A leucine sits between two arginines on a helix of peptidyl-tRNA hydrolase, a greasy side chain in highly charged company. That enzyme, which frees tRNA from unfinished peptides, was the target, and the leucine is a landmark of the surface we will look at.

Here is the target sequence: MVLVTRDDLKLSKGKLAAQCSHAAVHCAMKAKKKAARLYERWNNLGARKIVLRADDEAHLRQLYAKALEGGLVCDLVKDAGHTEIPPGTVTVLGVGPAPRSAVDAITGDLKLL

And here is the starting design, a helical minibinder of 63 residues: SEELRRFRQAFLDIRNAPGISAAKEIAKKIREQYKQGLISKKDKVDLLAAYEDQKERLLKLNQ

Structure prediction before any mutation:
């Protein structure tokens, strides 16, 4: 599972952690329903999560479209508007759980957070 | 890398298989590639898991 953040947002550590957690929960729940065997492999192998950096919302949406085309479980998280940023702001893209090779084909050139 | 591109293509081929017969042919190719040393055991197991998930999805579409 990969969680892609926006470099152009200056979220607090707590807010960023919460948004990444939201993406991880949504992606895991989707995978359990739609790709149960790939989910179980990921979950049983330690539920690995990597946090990566994208430039901005347009970059997240480009990666999201590629994940959808690739048939990967994914989720585009929008903030509910409780604090630091406007309601409906896209914050994090979750991709997977899926085989690392499939996820790396989409996000493999991104830098770690 | 060439290994990542080969994996991605096999994964897409499984996902885009129009029926169970087509998906089984892809799974057969994956097992053969493993025997030939072209893919890792981990990649084989991952692709065969994807095959089983696709087979289940195709069976649901026929309901």
């Amino acid at each position: 599972m990969v969680l892609v953040t926006r470099d152009d947002l200056k979220l607090s550590k707590g807010k960023l952690a919460a948004q990444c957690s939201h993406a991880a929960v949504h992606c895991a729940m989707k995978a359990k329903k739609k790709a149960a065997r790939l989910y179980e492999r990921w979950n049983n192998l330690g539920a690995r999560k990597i946090v990566l950096r994208a430039d901005d919302e347009a970059h997240l949406r480009q990666l999201y479209a590629k994940a959808l085309e690739g048939g990967l479980v994914c989720d585009l998280v929008k903030d509910a508007g409780h604090t630091e940023i406007p309601p409906g702001t896209v914050t994090v893209l979750g991709v997977g759980p899926a085989p690392r090779s499939a996820v790396d084909a989409i996000t493999g050139d991104l830098k770690l957070l | 890398s060439e290994e990542l591109r080969r994996f991605r293509q096999a994964f897409l081929d499984i996902r885009n298989a129009p029926g169970i017969s087509a998906a089984k042919e892809i799974a057969k190719k994956i097992r053969e590639q493993y025997k030939q040393g072209l893919i890792s055991k981990k990649d084989k197991v991952d692709l065969l898991a994807a095959y089983e998930d696709q087979k289940e999805r195709l069976l649901k579409l026929n309901q």

Every structure here was modelled, and every verdict on binding is a prediction from those models, with nothing measured. Each candidate carried one substitution and was compared with the best design up to that point, which I will call the template.

The first candidate was R8→F, in the binder's first helix. The starting design had no reliable placement on the target, so I cannot tell you what the arginine touched. Predicted affinity fell. The phenylalanine version could not be placed with confidence either, leaving no contacts to explain the result, and the substitution was dropped.

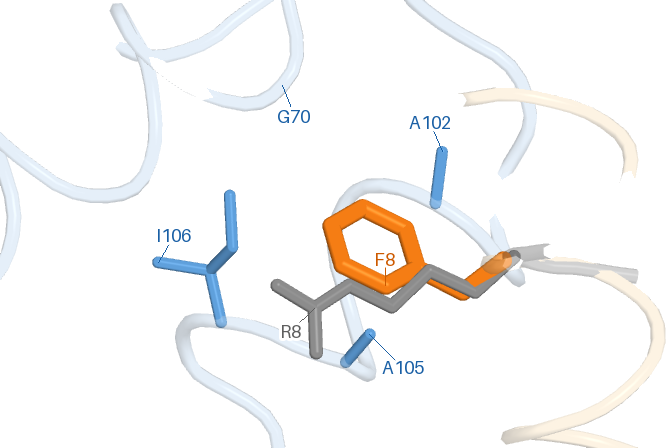
R8→F is shown near target G70, A102, A105 and I106, with the old side chain in gray, the new one in orange and the target's residues in blue. The close-ups each come from a single predicted structure, whose polar contacts are dashed; the text follows the consensus of the predictions, so the two can differ.

Two turns along the same helix came R15→L, which exchanged another arginine with unknown partners for a branched hydrocarbon. This candidate scored below the template. Its position on the target was just as uncertain, so the cause stayed open, and the starting design stood.

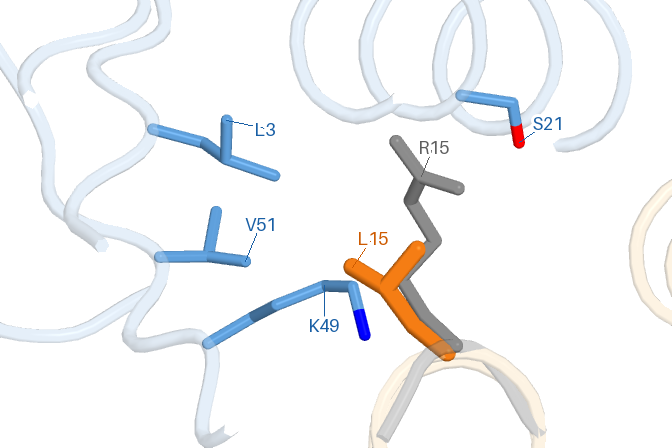
R15→L is shown with target L3, S21, K49 and V51, the old binder superimposed on the new pose.

F7→Y added a hydroxyl to an aromatic ring in the first helix, again at a position with no dependable contacts. It came out behind in the prediction. A hydroxyl is costly to bury without a hydrogen-bond partner, but with no trustworthy complex we cannot say whether that happened. The binder kept F7.

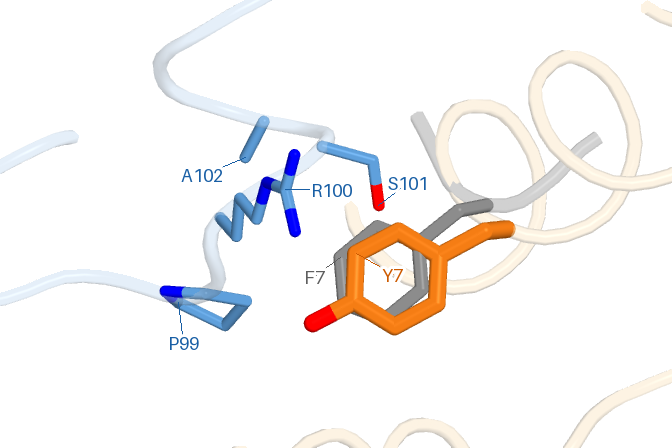
F7→Y appears beside target P99, R100, S101 and A102.

With V45→E we move to the binder's third helix, where an acid replaced a small hydrophobic residue whose contacts were likewise unknown. The substitution was predicted to boost binding. Now the binder took up a well-defined position, and its E45 formed a salt bridge with target R41. Valine has nothing to offer a positive charge, so the new pairing probably helped settle the binder against this basic helix. This candidate became the template.

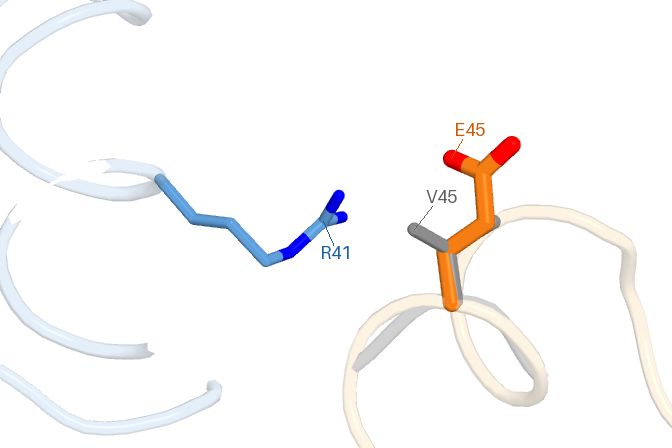
V45→E is drawn with target R41.

On that background, R8→F was tried again. This time we could see the binder's arginine resting against target A105. Predicted affinity fell sharply, and the complex became uncertain once more. Perhaps a rigid ring could not be accommodated where a flexible chain had lain, at least in this sequence context, but the contacts do not settle it. The template was unchanged.

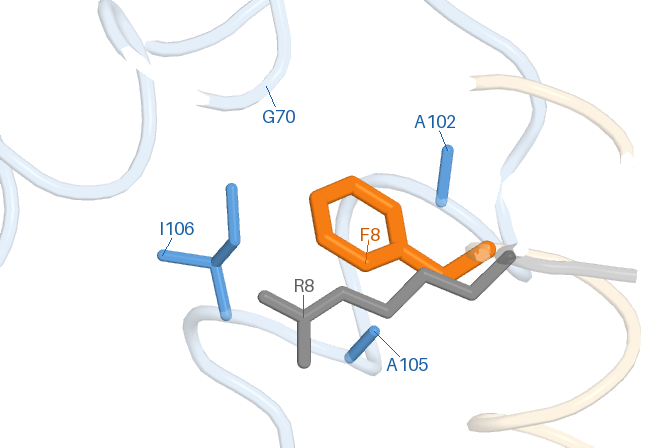
R8→F, in the design carrying E45, is shown with target G70, A102, A105 and I106.

Next, R15→F put a ring in place of an arginine that only grazed target G71, in a loop. The candidate scored far below the template and had no reliable pose. So light a contact hardly explains so large a drop. Since leucine had also fared worse here, the position may prefer a long polar side chain to a hydrophobic one, and R15 stayed.

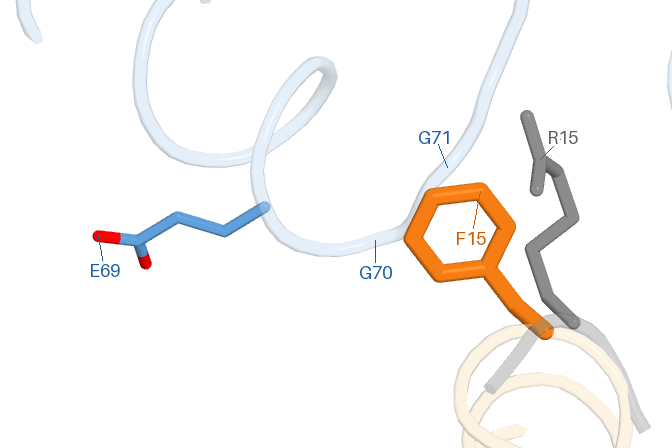
R15→F is seen alongside target E69, G70 and G71.

F11→I changed a first-helix residue that nestled among target L38, the leucine we began with, and its neighbours in space, L72, P99 and A102. Predicted binding was greatly reduced, and the binder could no longer be placed with confidence. Isoleucine is hydrophobic too, but it is shorter and branches close to the backbone. It probably could not span this nonpolar patch as the ring did, and the template retained F11.

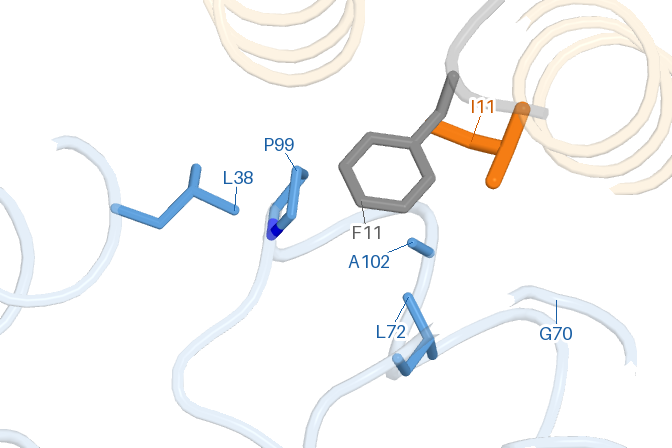
F11→I is shown among target L38, G70, L72, P99 and A102.

Then came E45→Q, turning the acid that paired with target R41 into an amide. This candidate came out far behind in the prediction, with no well-defined complex, and was set aside. The comparison is a clean one, because glutamine has nearly the same shape as glutamate and can still form hydrogen bonds. Taken with the valine result, it suggests that the negative charge was what mattered at this position.

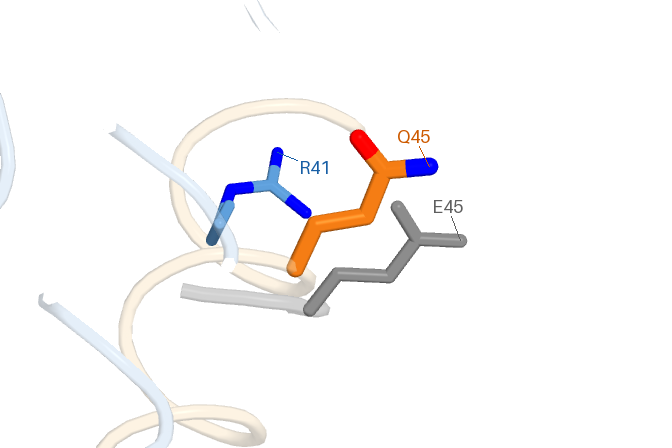
E45→Q is pictured next to target R41.

R8→G removed altogether the side chain that lay against target A105. It was predicted to diminish binding, and the binder's placement became doubtful. Glycine offers almost no packing surface and tends to loosen a helix, so either effect could have contributed. The template still differed from the start only by V45→E.

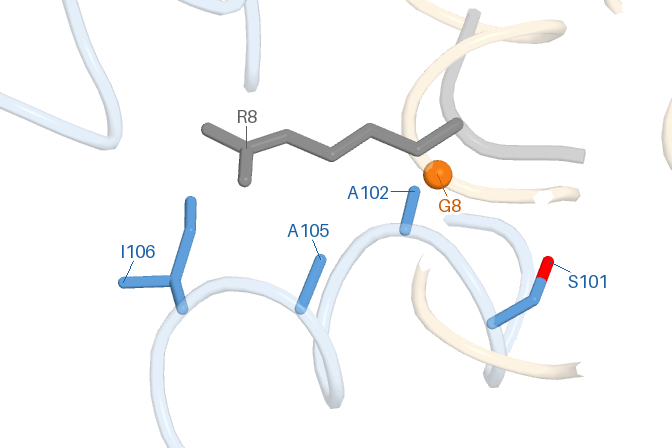
R8→G is displayed with target S101, A102, A105 and I106.

One turn along, L12→K put a positive charge where the binder's leucine had leaned on target G70. Predicted affinity rose. The lysine itself only brushed target E69 and G70, but the interface shifted around it. Binder R8 gained a hydrogen bond to the backbone of target S101, and binder N16 gained one to the backbone of E69. Meanwhile, binder F7 lost touch with target A102, and binder R57 gave up its hydrogen bond to the backbone of target K34. Lysine plausibly suited the neighbourhood of acidic E69 better than leucine, although the benefit may have come through the wider adjustment. K12 joined E45 in the template.

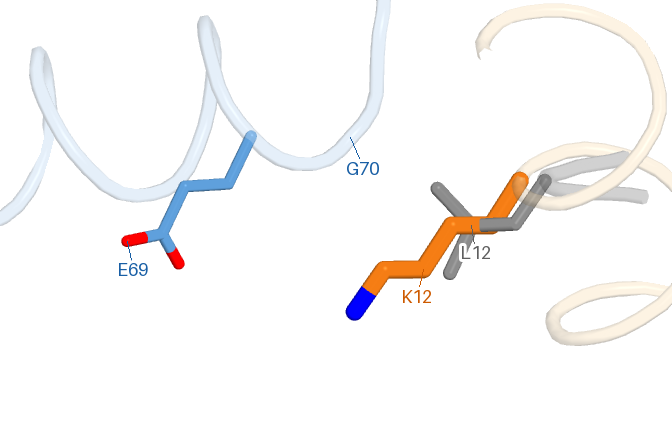
L12→K is shown facing target E69 and G70.

F11→L offered a different aliphatic replacement for the ring lying on target L38, L72, P99 and A102. It scored far below the new template, and no dependable pose remained. Leucine is comfortable in helices and lacks isoleucine's early branch, so branching alone is unlikely to explain both results. The simpler inference is that this patch favoured the reach and broad, flat face of phenylalanine, which was kept.

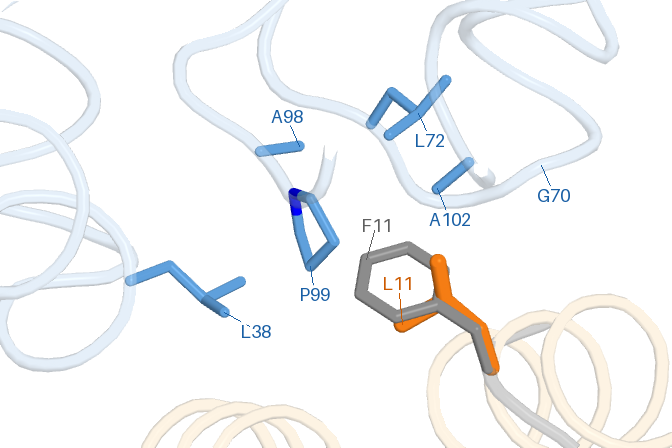
F11→L is overlaid on the earlier design's pose, with target L38, G70, L72, A98, P99 and A102.

Back in the third helix, D53→M replaced an aspartate that lay against target A35 and R37, made a salt bridge with R37, and hydrogen-bonded to the backbone of A36, R37 and L38. Predicted affinity fell steeply, and the complex lost its definition. Backbone NH groups at the start of a helix lack their usual partners, and a short carboxylate is well suited to capping them. Methionine can supply neither that cap nor the charge, which likely accounts for the loss. D53 remained.

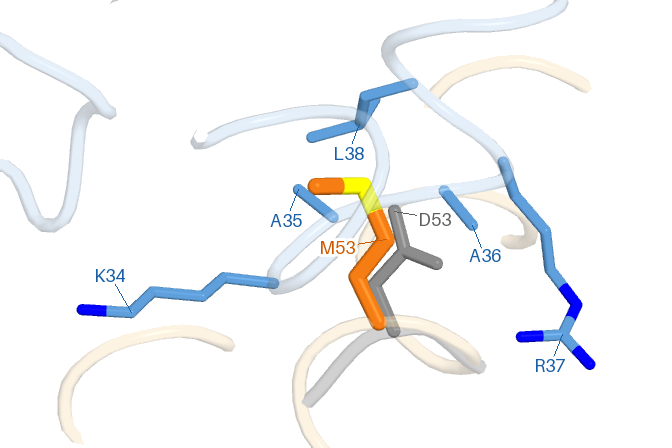
D53→M is superimposed on the earlier design's pose, beside target K34, A35, A36, R37 and L38.

The next candidate was R8→F, now on the template carrying both K12 and E45. Here the arginine touched target A105 and hydrogen-bonded to the backbone of S101. The candidate came out ahead in the prediction. The ring packed against target K66, G70, A105 and I106. Elsewhere, binder L4 met target D104, binder F7 regained A102, and binder K12 formed a salt bridge with E69, while the bridge from binder E45 to R41 and the contact of binder A49 with R37 were lost.

Remember that this same substitution had scored below two earlier templates. The only difference from its previous outing was L12→K, so its value depended on the neighbour one turn away. Perhaps replacing that leucine let the first helix sit where the ring could bury itself between two target helices. F8 was carried forward.

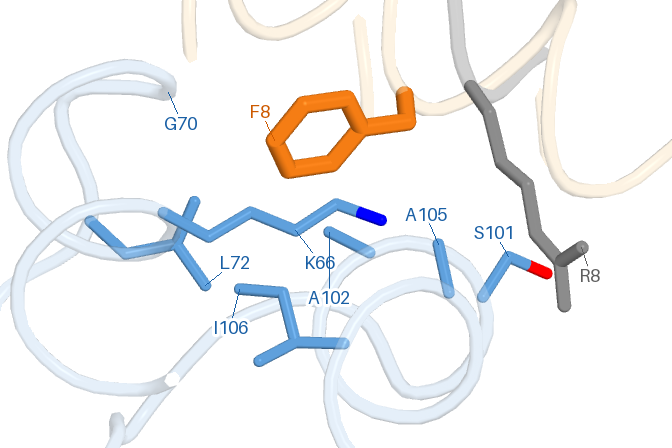
R8→F, in the design carrying K12 and E45, is shown with target K66, G70, L72, S101, A102, A105 and I106.

A50→F enlarged a third-helix residue whose methyl group rested on target L38. It was predicted to diminish binding greatly. The phenylalanine still touched L38, but binder F11 no longer did. Binder F8 also lost target K66, and binder R15 lost a hydrogen bond to the backbone of G71. A new hydrogen bond from binder D43 to target S101 and the return of the E45 bridge to R41 did not compensate. The extra bulk seems to have competed with F11 for the same leucine and disturbed the first helix, and the template kept its alanine.

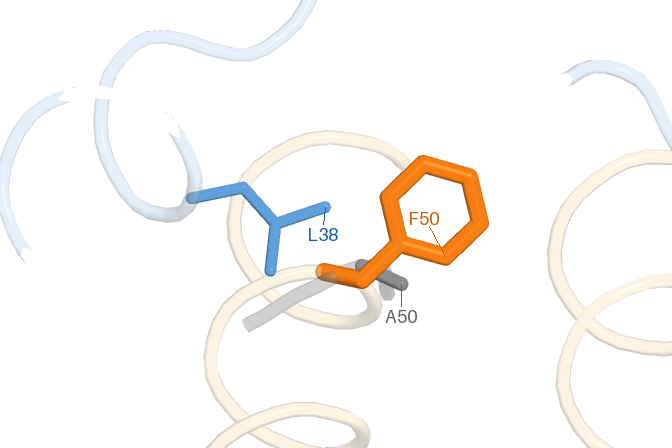
A50→F is drawn against target L38.

K42→E reversed the charge of a third-helix lysine that sat close to target R41, positive beside positive. Predicted binding was improved. The glutamate made only glancing contact with R41, but binder E45, a turn away, recovered its salt bridge to that arginine. The likely reason is electrostatic: a repulsion was removed, and the surface facing R41 became more acidic. This candidate took over as the template.

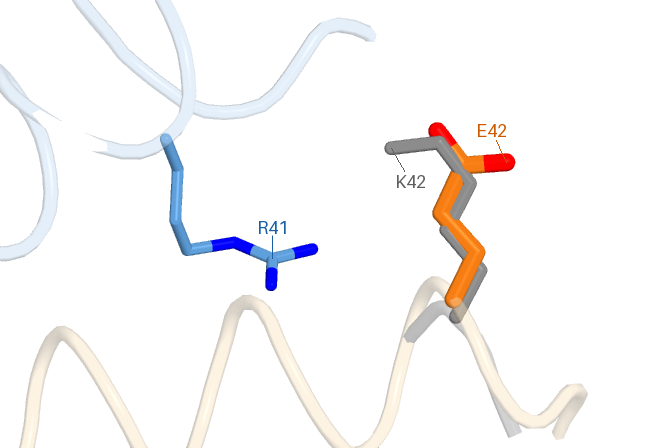
K42→E is seen with target R41.

K12→M placed an uncharged chain of similar length where lysine lay along target E69 and G70 and formed a salt bridge with E69. The candidate scored below the template and was not kept. Methionine preserved the packing on both residues but could not make the bridge. Since lysine had also outscored leucine, a positive charge near E69 appears to have been worth more than hydrophobic contact alone.

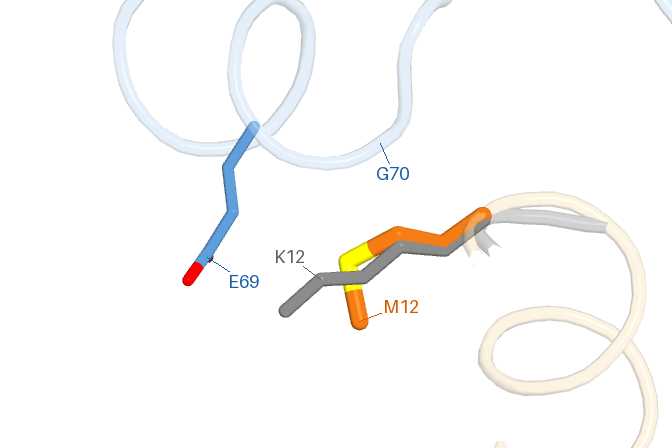
K12→M is pictured with target E69 and G70.

The best design overall was therefore R8→F + L12→K + K42→E + V45→E. It scored far above the start, and its interface was predicted with confidence.

Here is its sequence: SEELRRFFQAFKDIRNAPGISAAKEIAKKIREQYKQGLISKEDKEDLLAAYEDQKERLLKLNQ

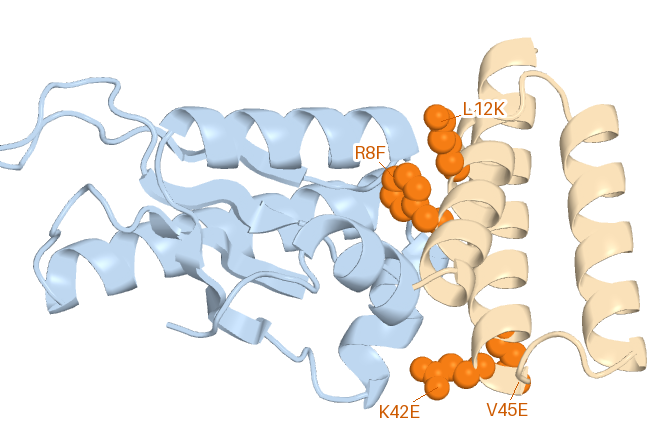
The whole final complex is shown with the target in pale blue, the binder in pale orange and the side chains that differ from the start as orange spheres.

So what does this target want from a binder? Along the binder's first helix, the predictions favoured aromatic packing with a polar edge. Phenylalanine at position 11 covered target L38, L72, P99 and A102, with binder L4 and F7 extending the contact across the stretch from P99 to A105. Phenylalanine at position 8 reached target A105 and I106, but was favoured only once position 12 held lysine, which in turn paired with target E69. Beyond them, binder R15 and N16 hydrogen-bonded to the backbone of target G71 and E69, respectively.

Along the third helix, the predictions favoured acids facing the target's arginines. Binder E45 and D46 paired with R41, with E42 nearby, while D53 and E56 paired with R37, and D53 also capped the start of the target helix. Between those groups, a small alanine at position 50 left room around target L38. The roles of binder L4, N16, D46 and E56 rest on modelled contacts alone, since none was varied.

The predictions argued against aliphatic replacements for F11, neutral residues at 45 or 53, a positive charge at 42, bulk at 50, glycine at 8, and hydrophobic residues at 12 or 15. They also favoured giving a substitution another hearing once its neighbours had changed.